Researcher: How can an antibody cover a patch of aromatic and aliphatic side chains while satisfying the polar and charged groups in and around it? That is the problem at this site on a bacterial MoaF-related domain-containing protein.

The target: MHYPMIGKKYLVRFPTMSFILHFISETKLQFIVEKSPDLPSGSSHIVDITIQPLRDEIFLVSWQEASGNTVVHIEDFKNHEMHAFLTMKDLSFVRQTAPLIEQE

The starting Fv: VH: QVHLVQSGAEVKEPGSSVTVSCKASGGNFSKYATSWVRQAPGQGLEWMGGILPMASTATSAQRFQGRVTFTADESTTTVYMDLSSLRSDDTAVYYCARSLREAGPYFGFYDFDYFESWGQGTLVTVSS VL: EIVMTQSPATLSLSSGERATLSCRASRSVRKFLAWYQQKPGQAPRLLIYDASKLATGFSARFAGSGSGTEFTLTISSLQSEDSAIYYCQQNIESRLLTFGQGTKVEIK

Predicted complex (target, then binder):
Amino acid sequence: MHYPMIGKKYLVRFPTMSFILHFISETKLQFIVEKSPDLPSGSSHIVDITIQPLRDEIFLVSWQEASGNTVVHIEDFKNHEMHAFLTMKDLSFVRQTAPLIEQE
Amino acid sequence: QVHLVQSGAEVKEPGSSVTVSCKASGGNFSKYATSWVRQAPGQGLEWMGGILPMASTATSAQRFQGRVTFTADESTTTVYMDLSSLRSDDTAVYYCARSLREAGPYFGFYDFDYFESWGQGTLVTVSS
Amino acid sequence: EIVMTQSPATLSLSSGERATLSCRASRSVRKFLAWYQQKPGQAPRLLIYDASKLATGFSARFAGSGSGTEFTLTISSLQSEDSAIYYCQQNIESRLLTFGQGTKVEIK
Repeated sequence: MHYPMIGKKYLVRFPTMSFILHFISETKLQFIVEKSPDLPSGSSHIVDITIQPLRDEIFLVSWQEASGNTVVHIEDFKNHEMHAFLTMKDLSFVRQTAPLIEQE
Repeated sequence: QVHLVQSGAEVKEPGSSVTVSCKASGGNFSKYATSWVRQAPGQGLEWMGGILPMASTATSAQRFQGRVTFTADESTTTVYMDLSSLRSDDTAVYYCARSLREAGPYFGFYDFDYFESWGQGTLVTVSS
Repeated sequence: EIVMTQSPATLSLSSGERATLSCRASRSVRKFLAWYQQKPGQAPRLLIYDASKLATGFSARFAGSGSGTEFTLTISSLQSEDSAIYYCQQNIESRLLTFGQGTKVEIK
């Protein structure tokens, strides 16, 4: 299996927000809001992504937002965790780590 | 192409309130933020704040905090600006304007963007 | 708050001349700067975004340049329909947007 996450959903909880990552395809990722300070639960976004296998069920997932943010995820399916790295357009930098919890 | 149509001109007494509506047609109403920008006679442009309809979360420029409220109605694709405690220096043309690009998925960080589409403007005159 | 300062206040030129408008930011806005054109009695129109990208419906006679704190709008051959007020606007502080005070372009 090349990409074990395709067609699956994963819950990610950060301190102030949580969402479900739905890997629709190798190029499409859907965010579904579970909890957010700004957005209602159930709202969703689809982003165009690049997935690069690193090793042993560990994948680099990256994209740029039209707003100017750069997003990198390390999805570690071996250890069931993910790392998010966000560079905002003003160059502020956010790093978050959370368990990667398969849904359904 | 997005079109923004605003409510008509208003003449108000000092101390009263005004509501200006901005109805959108075309495009995705929910995912694009709408801002309000005002222009006093012979003056420049002043950003007042705005709202992302899908979030119902509003931001007000510091100068207007406590006096302005932004709301959105998804069913009519209309954004409202309510400005209270009016005074003579609130006399201006009030524009609604829609962000060029949609809000992103990391929503502690959604941004108002450049203003691609503008309403026709609403003159609010506060008698002195 | 990022203060945007435009110069000159008024630019009076003949048709066909090159117009150069300046915009200075009090802090770096990187590339996140727009220019708007406003004609009398009309709403502003987005002219340039991301410092140098031309908006739909404008001639290539308009060009934006700069980054950081110094930005320029150039009109290569001024036409009568270009008579307007031009505003710059920073978008790096997206929850606190600010405009320059404007430059009025007049045709003699």

Modeller: All structures and outcomes here are computed predictions, untested by experiment. Numbering is sequential along each chain, not by an antibody scheme.

Researcher: What does VH K31R/P105I/G108K with VL R30E do?

Modeller: It underperforms the start in silico. In CDR-H3, VH I105 keeps proline's packing on target F31 and H45, and VH K108 reaches target M88. But VL R30E gives up a hydrogen bond to the target K89 backbone and packing against target L91, which may outweigh the gains.

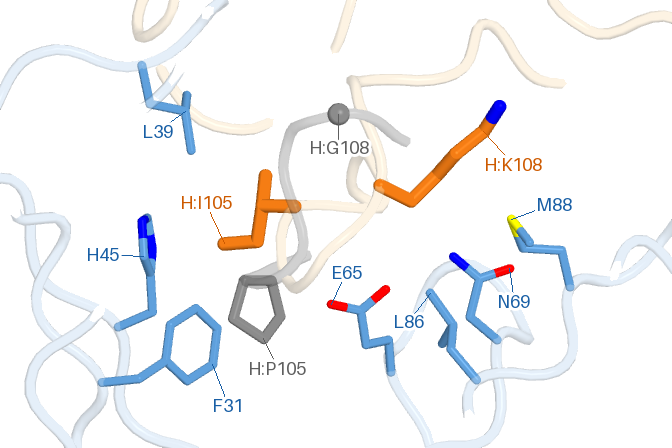
VH P105I/G108K near target F31, H45 and M88, with old side chains gray, new ones orange and target residues blue. Each close-up shows one of several predicted models, with close polar atoms joined by dashes; the text goes by what most predictions agree on, which may be fewer bonds.

Researcher: And VH M54K/Y106I with VL F32L?

Modeller: This mutant underperforms in silico. Originally, VH M54 rests on target L39 and H45, VL F32 on target K89, and VH Y106 among target F19, F31, V71 and L86. The mutant cannot be placed reliably, so its contacts are unknown.

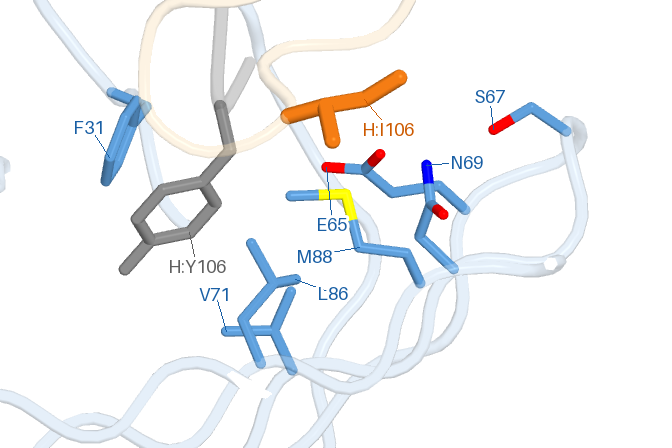
VH Y106I with target F31, V71 and L86.

Researcher: What about VH A103L/Y106K/G108L/D111Y, all in CDR-H3?

Modeller: It underperforms by far in silico, with no dependable pose. Of the replaced residues, only VH Y106 makes substantial contact, and putting a charge in its hydrophobic surroundings is plausibly costly.

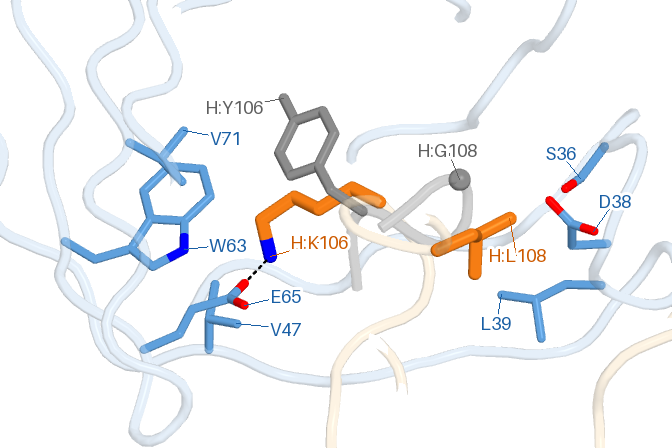
VH Y106K/G108L with target D38, L39, W63 and V71.

Researcher: And VH L52Q/Y106S/F107W with VL F32R?

Modeller: In silico, it underperforms the start. VH L52 and F107 only graze the target, so losing the rings of VH Y106 and VL F32 is the likelier cause, though the new pose is too uncertain to tell.

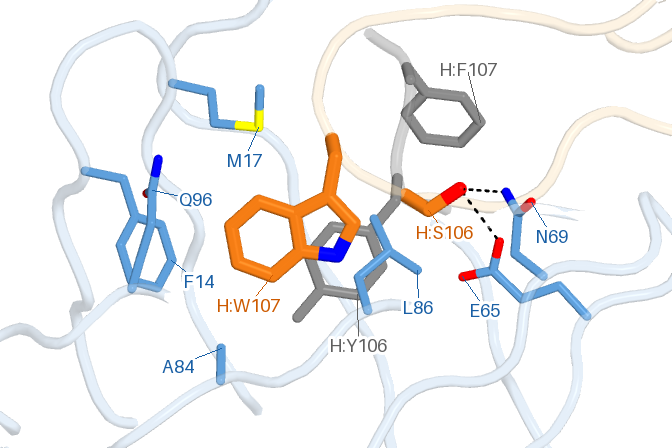
VH Y106S/F107W with target F14, M17 and L86.

Researcher: How does VH M54I/R101Y fare?

Modeller: It outperforms the start in silico and becomes the running best. In CDR-H2, VH I54 keeps target L39 and trades target H45 for P40. VH Y101 lies against target A66 and S67, where arginine meets only A66, and VH T57 gains a hydrogen bond to target D38. Either edit could be responsible.

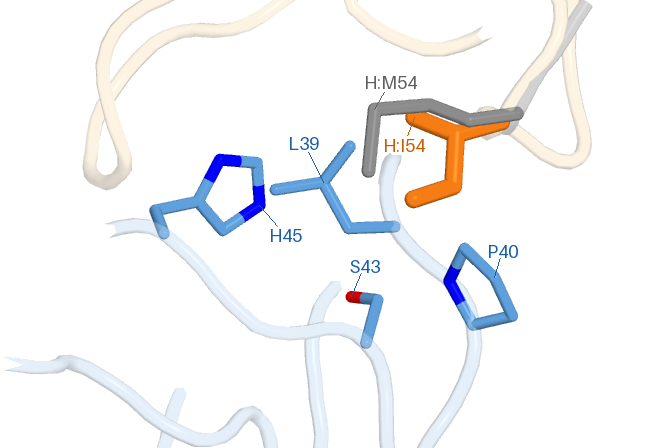
VH M54I with target L39, P40 and H45.

Researcher: On that background, VH K31N/G108S/Y114H with VL N91D?

Modeller: The mutant outperforms in silico, and these edits carry forward. In CDR-L3, VL D91 turns a hydrogen bond with target K89 into a salt bridge while keeping its backbone bond. That charge pairing is the likeliest reason, since VH N31 loses a hydrogen bond to the target S44 backbone and VH S108 and H114 make no lasting contact.

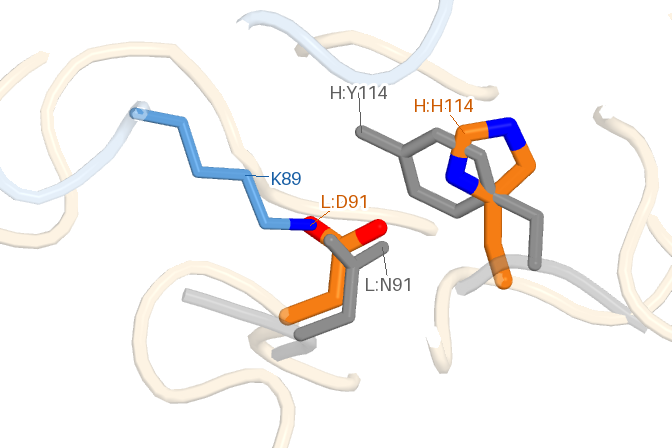
VL N91D and VH Y114H, shown with target K89.

Researcher: What happens with VH P105F/Y106L?

Modeller: It underperforms the running best in silico. VH F105 still meets target F31 and H45. VH L106 touches target V71 and L86 but lacks tyrosine's aromatic contacts and its hydrogen bond to target H73, suggesting that leucine underfills the pocket.

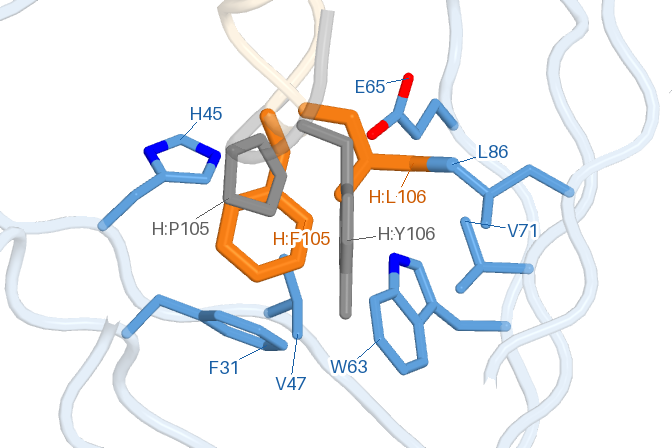
VH P105F/Y106L with target F31, H45, V71 and L86.

Researcher: And VH D111E with VL F32L?

Modeller: That pair underperforms heavily in silico. VH E111 loses aspartate's hydrogen bond to target N69, while VL L32, in CDR-L1, keeps target K89 but loses target G68. These modest changes don't readily explain so large a drop.

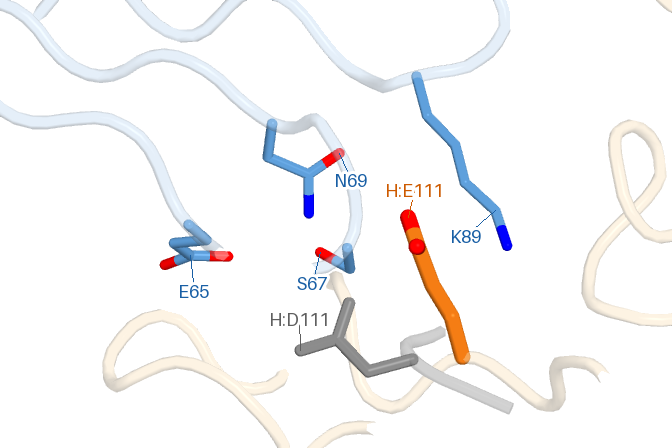
VH D111E with target S67, N69 and K89.

Researcher: What about VH G104S/F109R/D111S?

Modeller: It outperforms in silico and is the new running best. VH S104 hydrogen-bonds to target E65, which glycine only brushes. VH R109 forms a salt bridge with target D38, where phenylalanine has no stable contact. Both plausibly help by partnering acidic groups. VH S111 drops the bond to target N69, so that bond appears dispensable here.

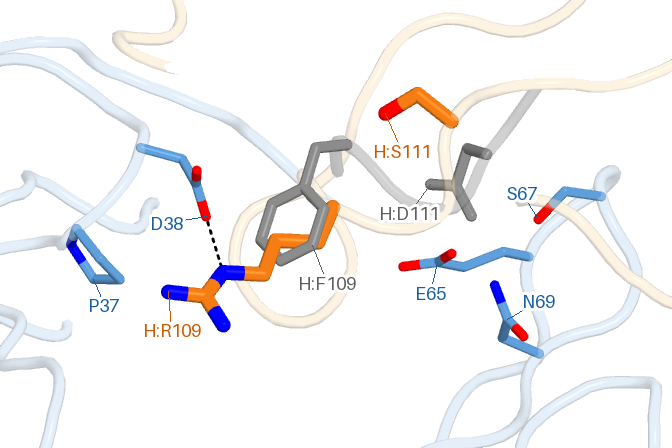
VH F109R/D111S with target D38, S67 and N69.

Researcher: And VH I54M/Y101R, restoring the starting residues?

Modeller: In silico, it underperforms by a wide margin. VH M54 adds contact with target L39 and H45, and VH R101 bonds to the target A66 backbone. Yet VH A55 leaves target D38, and VL D91 loses its salt bridge to target K89, so the cost may arise away from the edits.

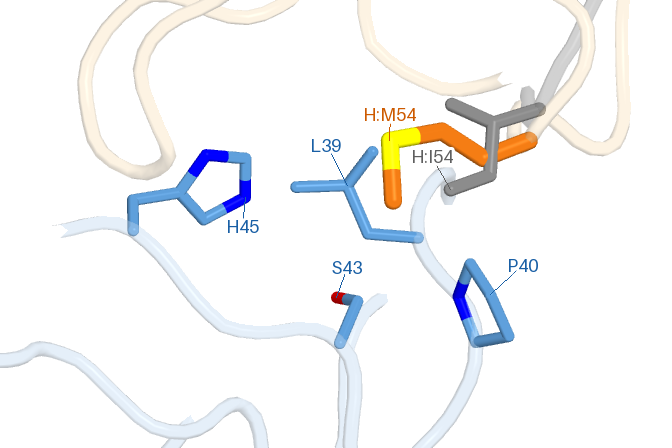
VH I54M with target L39, P40 and H45.

Researcher: How about VH Y101H/S104D with VL S94Y?

Modeller: This mutant strongly underperforms in silico. VH D104 hydrogen-bonds to target S67 and N69 but sets a negative charge beside target E65, serine's former partner, so repulsion is a plausible cause. VH H101 also loses packing on target S67, and VL Y94 finds no steady partner.

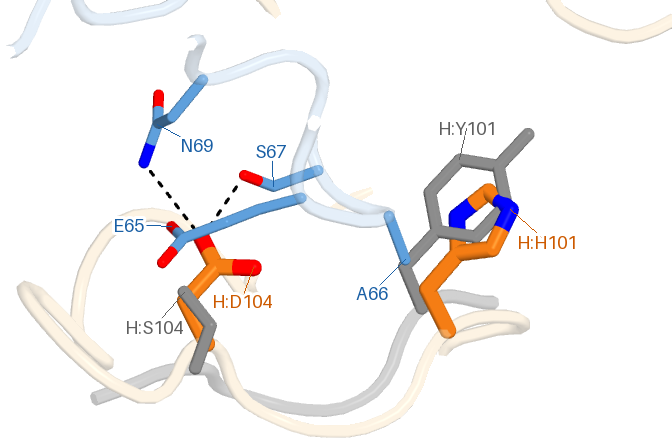
VH Y101H/S104D with target E65, A66, S67 and N69.

Researcher: And VH I54E/S108T with VL R30T/S94M?

Modeller: It greatly underperforms the running best in silico. VH E54 loses target P40. VH T108 lacks the hydrogen bond that serine now makes to target D38, and VL T30 touches target D90 instead of K89 and L91. The damage may be shared among these losses.

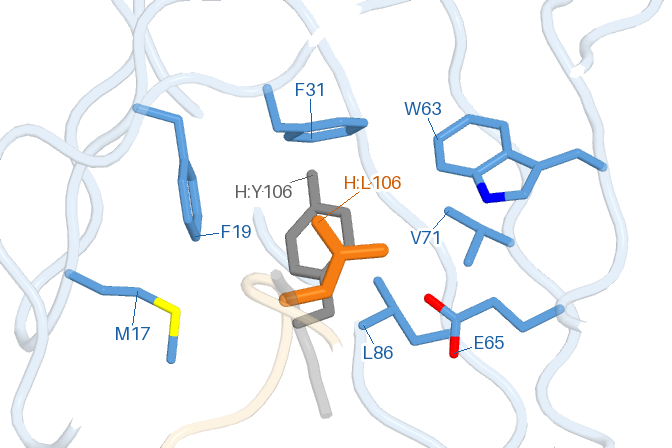
VH S108T with target D38 and L39.

Researcher: What does VH Y106L/Y110F do?

Modeller: It underperforms sharply in silico. VH L106 retains target F31, W63 and V71 but loses target F14, M17, F19, H73 and L86, again suggesting an underfilled pocket. VH F110 exchanges packing on target M88 for a backbone hydrogen bond to target D38, which may also matter.

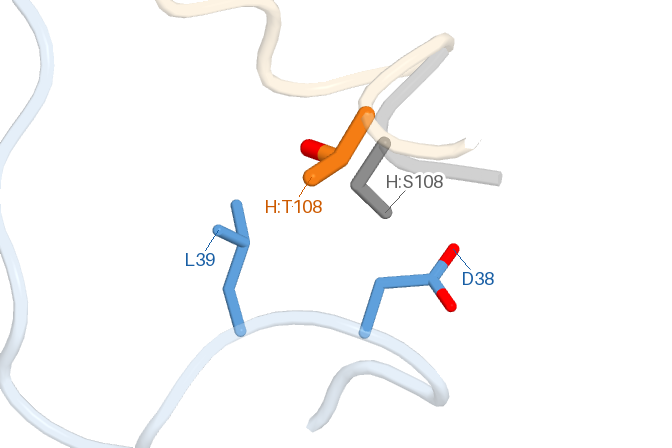
VH Y106L with target F19, F31, W63 and V71.

Researcher: And VH S104G/Y106N with VL D91E?

Modeller: In silico, it underperforms severely. VH N106 bonds to target E65 instead of filling the hydrophobic pocket, and VH G104 loses serine's hydrogen bond. VL E91 keeps the charge but not the salt bridge to target K89, so side-chain length may matter.

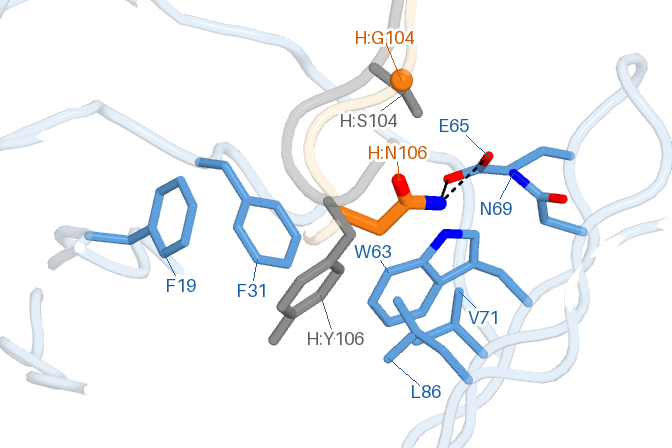
VH S104G/Y106N with target F31, W63 and E65.

Researcher: What about VH Y106F with VL D91I?

Modeller: The mutant underperforms by a large margin in silico. Without the hydroxyl, VH F106 cannot bond to target H73, and its packing shrinks to target F19, F31 and L86. VL I91 keeps the backbone bond to target K89 but cannot pair with its charge. The two effects cannot be separated.

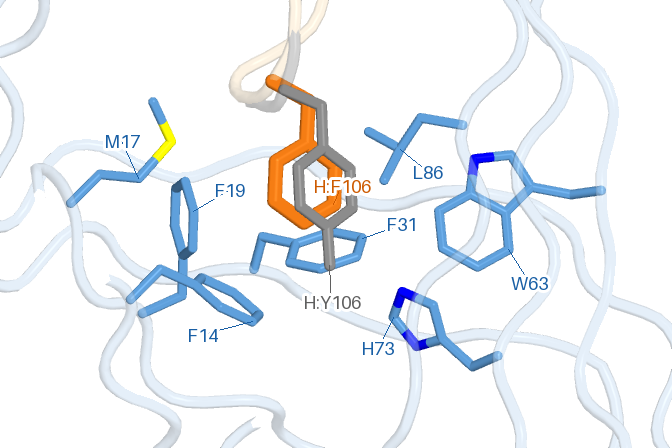
VH Y106F with target F19, F31, H73 and L86.

Researcher: Which design is best overall?

Modeller: The one carrying VH K31N/M54I/R101Y/G104S/G108S/F109R/D111S/Y114H and VL N91D, which far outperforms the start in silico and has a confidently predicted interface.

Its sequence: VH: QVHLVQSGAEVKEPGSSVTVSCKASGGNFSNYATSWVRQAPGQGLEWMGGILPIASTATSAQRFQGRVTFTADESTTTVYMDLSSLRSDDTAVYYCARSLYEASPYFSRYSFDHFESWGQGTLVTVSS VL: EIVMTQSPATLSLSSGERATLSCRASRSVRKFLAWYQQKPGQAPRLLIYDASKLATGFSARFAGSGSGTEFTLTISSLQSEDSAIYYCQQDIESRLLTFGQGTKVEIK

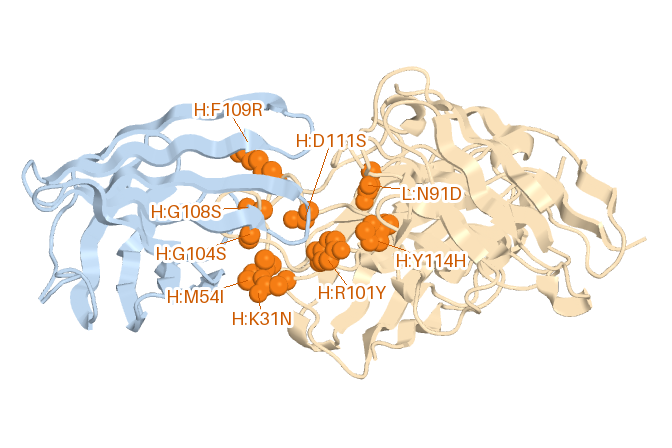
The whole final complex, target pale blue and binder pale orange, with side chains that differ from the start as orange spheres.

Researcher: So what does this target want from a binder?

Modeller: The predictions favor tyrosine at VH 106, filling the hydrophobic pocket and bonding to target H73, with VH P105, F107 and Y110 packing nearby. Around that core they favor complementary polar groups: VH S104 for target E65, VH T57, S108 and R109 for target D38, and VL D91 for target K89, supported by VL R30 and F32. VH I54 and Y101 together add packing on the target's loops.

The predictions disfavor replacing VH Y106, placing an acid beside target E65, and disturbing the VL contacts with target K89. Because every mutant combines edits, each preference for a single position remains an inference.